# Minibinder design review: abalone sigma class glutathione S-transferase

This site on the sigma class glutathione S-transferase of Haliotis mixes aromatic and methionine side chains with glutamates, lysines and amides. A binder has to cover the nonpolar surface while leaving the neighbouring polar groups either a partner or access to water.

Target sequence: MPTYKLRYFNARGFGEVSRLLFALAGQEYEDVRFTQETWPAEKPNTPLGQMPVLDVDGQSFGQSSAISRFLARRFNFYGQGDIQALQVDQVLGIIQDIINSMIKAFYEKDEERKAQFMKENKEEKLPLYFGMLEKLLERNGSTCFFVGNSITLADVSVFDIYDKVKSMVDLDKFPLVKKSIDNVASNPKVKTWIEKRPQTEN

Starting minibinder, 79 residues: SRARARRARARSLLSFYLKFKGIDTVEYDDDTDTFTLSNDDETKTKSSKSFRNSLSLFFLSFFDQVSDDDVDDILSLFS

A model of the two together, with the target as the first chain:
């Protein structure tokens, strides 16, 4: 049986999708968490000088998106066949667009322009991207799953990005996305994990 | 200058955090080494260490790395 250790900060951040995949799989792993005080001493012990790191049978791998896709493939949360895998990756691409729009506002130095970008994100960009997610659910038969008839990395990743941007999104305008998020939250293994996990602000 | 660029970056990072969290006012009390964060609905007081940790963890939601220099630079805006 493979052994798994996930090394990340004591935060949901870019580690939580992987933690949710472990929970959904019922796969035991070591959930190792660092603070800003303890991270500098760990940094030389990472393959890329970054977190998260997944250790699989003592071999270390970085990059959060590579880790989560590896786990999803291994635990069979990546759909059946190449078309469903493409559909998973399509959802992940929309999520990256959401992150990129937040990063654009983040780096804007002019306060008036930053306020305008934050307003555009809330009123235009996030509704656009969540609208795209809503349409994908409609095209998948208005089920609670983005791909096929069972939970995949797409569903977990949308659940996670919503947690990051929920202060800026009126989810009532996207009833199928809301249904998908509620389905992930109500999954017994996810629910147990959310109740047991360290309670963090982010 | 590099110093000017670092201060501009620190202000930009702080501004994003405050706007995202819906925080209207940040006050530093150097007698207690605490930050008071408030909006219309609530007020929270945090130690400088707690506020530093909140900033660091928040930025990790959107970036896979945040340097201690960035967080230090933000805190220095209040000194």

Every structure and binding outcome here is computed, and none is measured. Each trial makes a mutation in the baseline, meaning the best design so far.

## Trial 1: L13W

Binder L13, in helix 1, rests against target F106. After L13W, the binder is predicted to hold the target about as tightly as the baseline does. Tryptophan meets the same ring, so its extra bulk apparently adds little. Elsewhere, binder K19 reaches target A115, and binder K21 loses its hydrogen bond to target N202. Leucine stays.

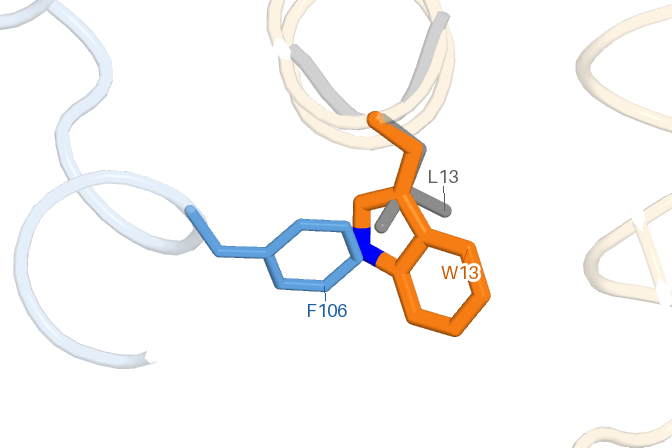
L13W beside target F106, with the old side chain gray, the new one orange and the target blue. Only one of the repeated predictions is pictured each time, with dashes for its possible hydrogen bonds; a bond that most other predictions lack is treated as absent in the text.

## Trial 2: S61F

Binder S61, in helix 2, only grazes target G13, F14, K164 and N202. For S61F, the model expects binding to fall. No reliable bound arrangement emerges, possibly because a phenyl ring is too large for this space. The baseline stands.

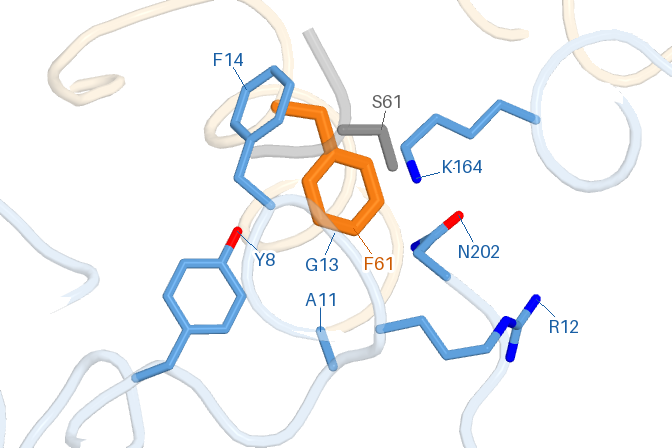
S61F among target Y8, A11, G13, F14, K164 and N202.

## Trial 3: F20A

Binder F20, in helix 1, lies against target M102 and M168. With F20A, binding drops, per the model. The binder's placement becomes uncertain, and a methyl group probably cannot cover the methionines as the ring does. F20 is retained.

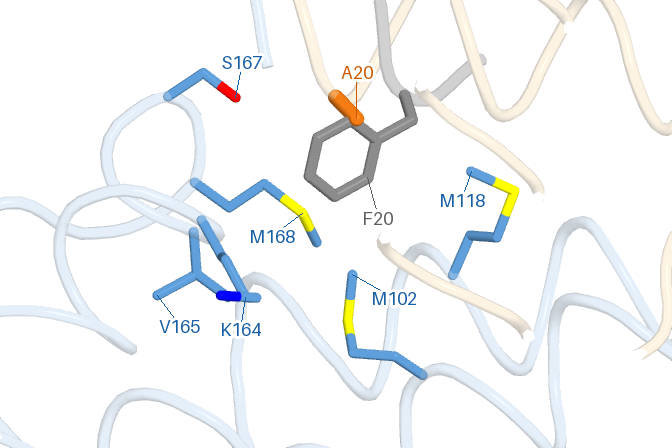
F20A near target M102, K164 and M168.

## Trial 4: F63I

Binder loop residue F63 touches target I103, F106 and Y107. F63I is worth a look because it hardly moves predicted binding. Isoleucine keeps F106 and Y107 but gives up I103, while binder F20 gains contact with target K164. An aliphatic side chain seems sufficient here, but the baseline keeps F63.

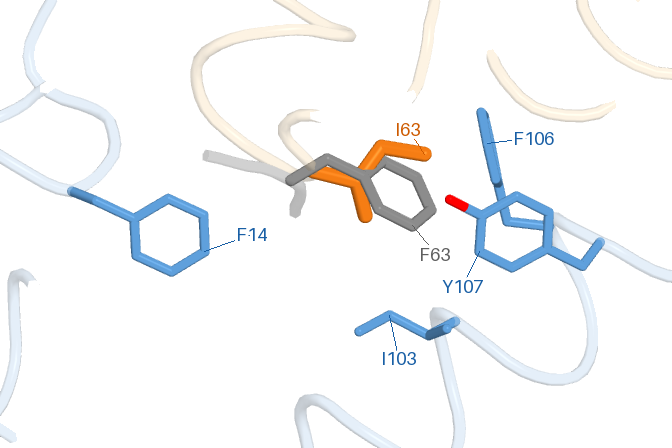
F63I beside target I103, F106 and Y107.

## Trial 5: S76A

Binder S76, in helix 3, has no persistent contact with the target. After S76A, the modelled grip is about as tight as the baseline's. Alanine also sits clear of the interface, which likely explains the result, although binder K19 picks up target A115 and binder Q65 hydrogen-bonds to the backbone of target G49. The mutation is not carried forward.

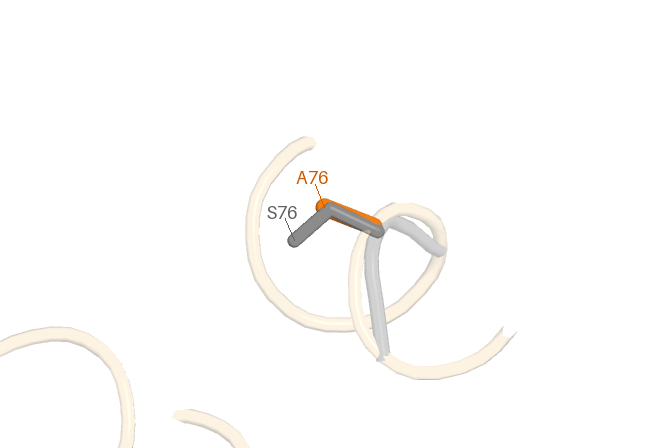
S76A, with no target residue near enough to draw.

## Trial 6: F16E

Binder F16, in helix 1, nestles among target A105, F106 and M118. For F16E, binding is expected to fall. The model finds no convincing complex, plausibly because a carboxylate must shed water to enter this nonpolar patch. F16 stays.

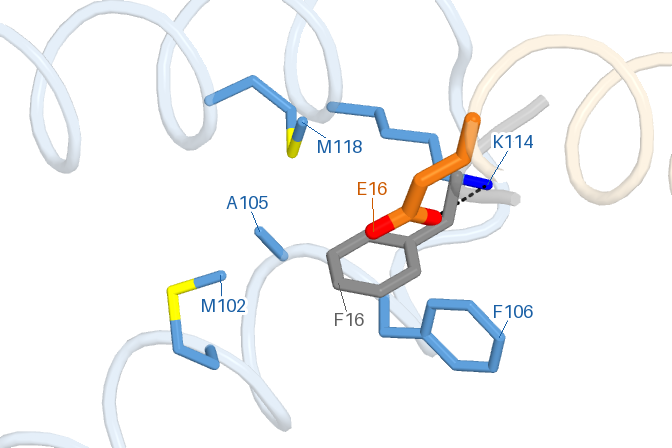
F16E among target A105, F106, K114 and M118.

## Trial 7: F59R

Binder F59 meets target F106 from helix 2. With F59R, computed binding drops. There is no dependable pose to inspect, but trading an aromatic partner of F106 for a flexible, charged chain is the likely cost. The baseline is unchanged.

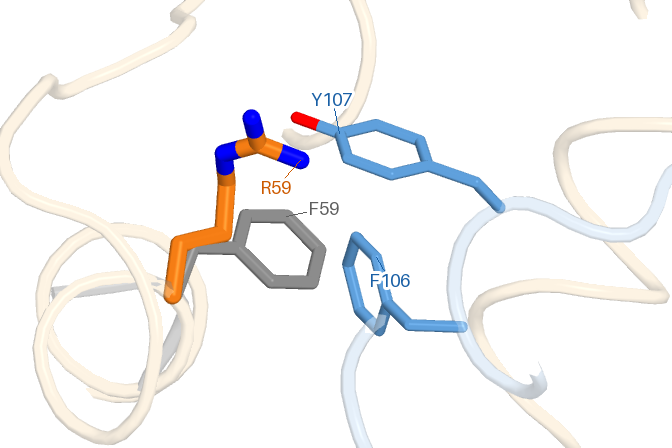
F59R beside target F106 and Y107.

## Trial 8: F16R

This trial returns to binder F16 and its contacts with target A105, F106 and M118. F16R is informative because it impairs predicted binding. The complex is again poorly defined. Since both charges fare worse, the position appears to need nonpolar character, and F16 remains.

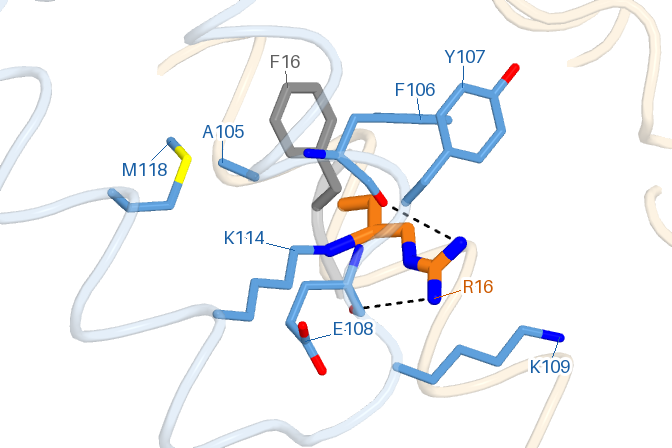
F16R near target A105, F106, E108, K114 and M118.

## Trial 9: F20S

Here serine replaces binder F20, the ring covering target M102 and M168. After F20S, the binder is predicted to hold on more loosely than the baseline. It has no well-defined placement, as with alanine, suggesting that lost hydrophobic bulk is the shared problem. F20 stays.

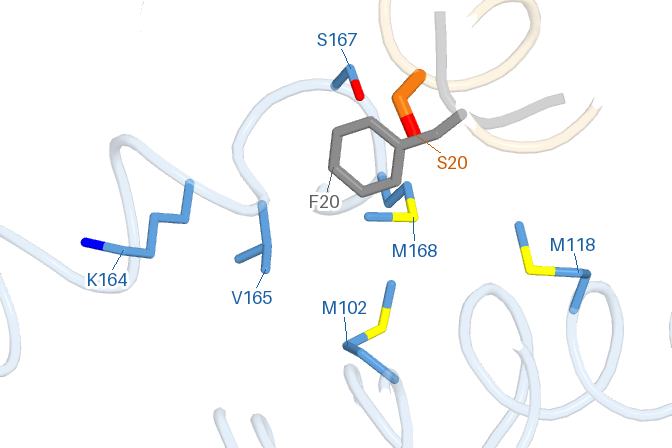
F20S near target M102, S167 and M168.

## Trial 10: K19W

Binder K19, in helix 1, forms a salt bridge with target E111 and leans on M118. For K19W, the model expects binding to rise sharply. Tryptophan gives up the salt bridge but spreads across target M102, M118, N121 and M168. A broad ring suits polarizable methionine side chains, and burying them probably outweighs the lost ion pair.

Nearby contacts also shift. Binder F16 gains target K114, and binder F20 gains target K164. Binder S12 trades its backbone-mediated hydrogen bonds with target E108 and K114 for a bond to E111, while binder S15 loses its own bond to that glutamate. K19W enters the baseline.

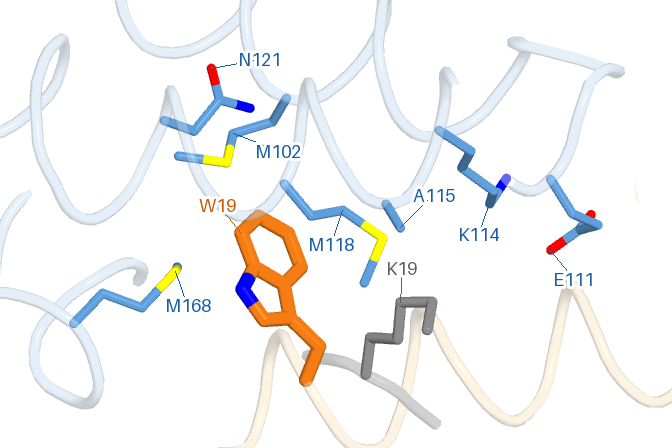
K19W among target M102, E111, M118, N121 and M168.

## Trial 11: L60A

Binder L60, in helix 2, contacts target F9 and Q36. With L60A, binding holds steady, per the model. Alanine retains only F9, and binder F20 loses touch with target M102. Leucine's extra reach seems dispensable, though L60 remains in the baseline.

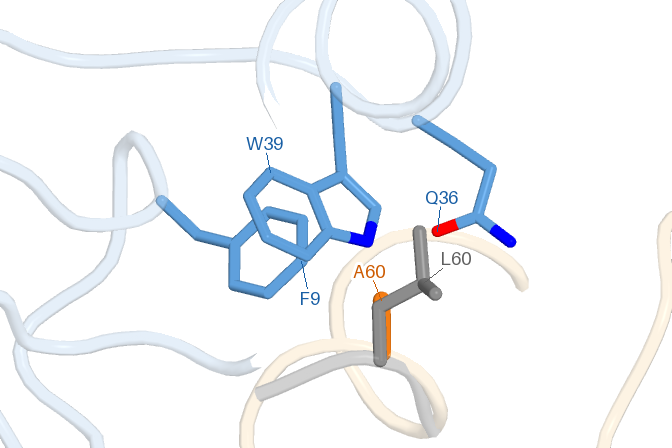
L60A beside target F9, Q36 and W39.

## Trial 12: K21S

Binder K21, in helix 1, hydrogen-bonds to target N202 and the backbone of E201. K21S deserves attention because it weakens predicted binding. Serine merely brushes target S167, and binder F58 loses contact with target N202. Lysine's length is probably what lets it reach the target's C-terminal end, and K21 is kept.

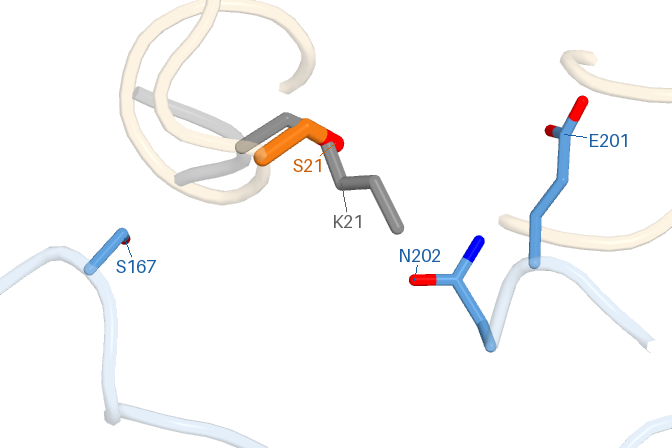
K21S with target S167, E201 and N202.

## Trial 13: S54H

Binder S54, in helix 2, hydrogen-bonds to target E201. After S54H, the predicted hold is looser than the baseline's. Histidine still bonds to E201 and adds packing against it, so the contacts do not explain the loss. Serine stays.

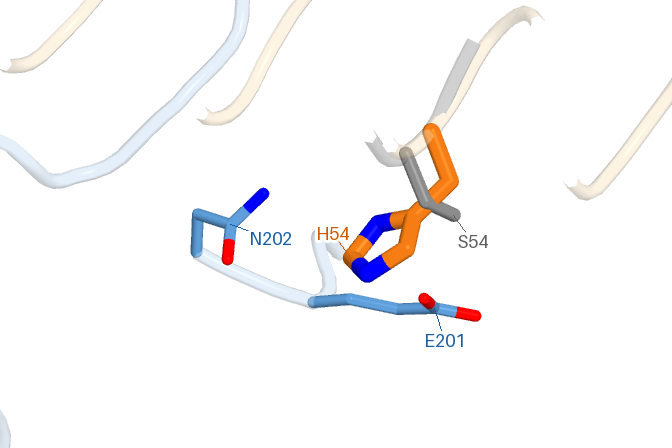
S54H beside target E201 and N202.

## Trial 14: S15R

Binder S15, in helix 1, now only skims target M118. For S15R, binding is expected to rise. Arginine forms a salt bridge with target E111 and a hydrogen bond to its backbone. This plausibly restores the charge pairing given up with K19W while leaving the tryptophan in place. S15R joins the baseline.

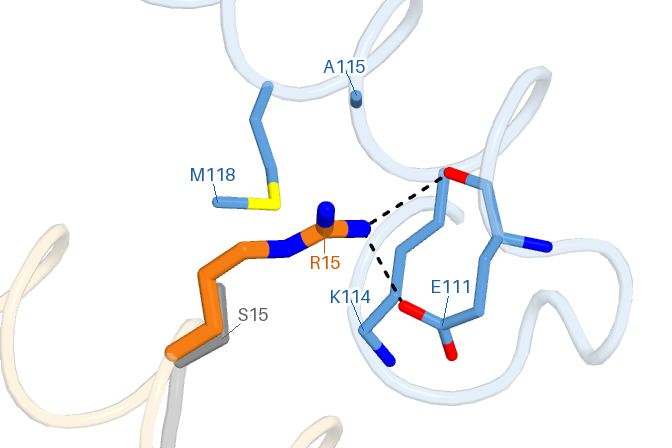
S15R near target E111, K114, A115 and M118.

## Trial 15: S61V

In the current baseline, binder S61 in helix 2 hydrogen-bonds through its backbone to target Y8. With S61V, modelled binding rises. In place of that bond, valine settles against target F9 and A11. Binder L60 gains target W39, while binder S56 and L57 lose target Q36 and F9, respectively. Read alongside S61F, this suggests room for a compact nonpolar group but not a large ring. S61V is carried forward.

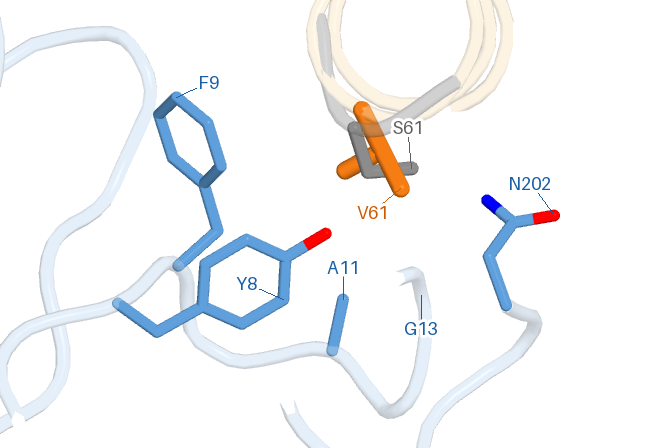
S61V among target Y8, F9, A11 and G13.

## Trial 16: W19Y

Binder W19 covers target M102, M118, N121 and M168. W19Y is instructive because it leaves predicted binding about level. Tyrosine lets go of M102, stays against M118 and M168, and hydrogen-bonds to N121 and the M118 backbone. Binder N53 also loses its bond to target Q36. The new polar contacts may offset the smaller ring. W19 stays.

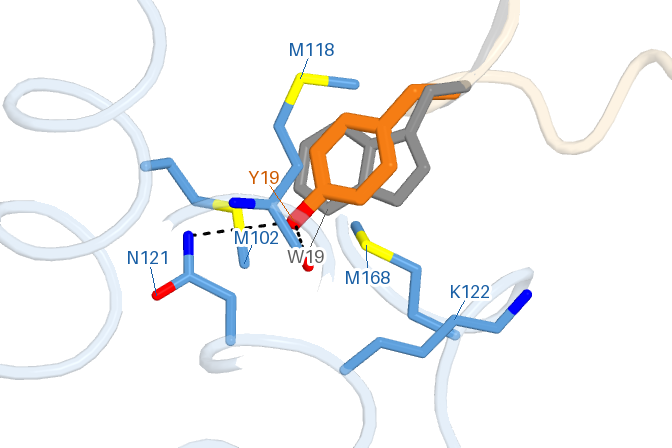
W19Y among target M102, M118, N121 and M168.

## The design with S15R, K19W and S61V

The best design carries these three mutations, and its predicted binding is far better than the starting design's, with a confidently modelled interface.

Final sequence: SRARARRARARSLLRFYLWFKGIDTVEYDDDTDTFTLSNDDETKTKSSKSFRNSLSLFFLVFFDQVSDDDVDDILSLFS

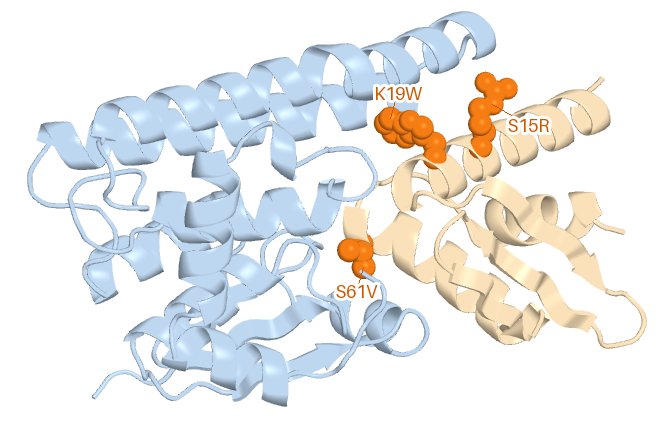
The whole final complex, with the target pale blue, the binder pale orange and the side chains changed by S15R, K19W and S61V as orange spheres.

## What this target wants

The predictions favor an aromatic face on binder helix 1: F16 against target A105, F106 and M118, F20 against M102 and M168, and tryptophan or tyrosine at binder position 19 over the methionine patch. On helix 2, they favor binder F59 beside target F106 and a compact hydrophobe, valine, at position 61 beside target F9 and A11.

Around that core, they favor polar side chains of suitable reach: binder R15 for target E111, binder K21 for target E201 and N202, and binder S54 for target E201. Binder positions 13, 60, 63 and 76 tolerate the substitutions tried, without predicted gain.

The predictions argue against either charge at binder position 16, arginine at 59, small residues at 20, serine at 21, histidine at 54 and a bulky ring at 61.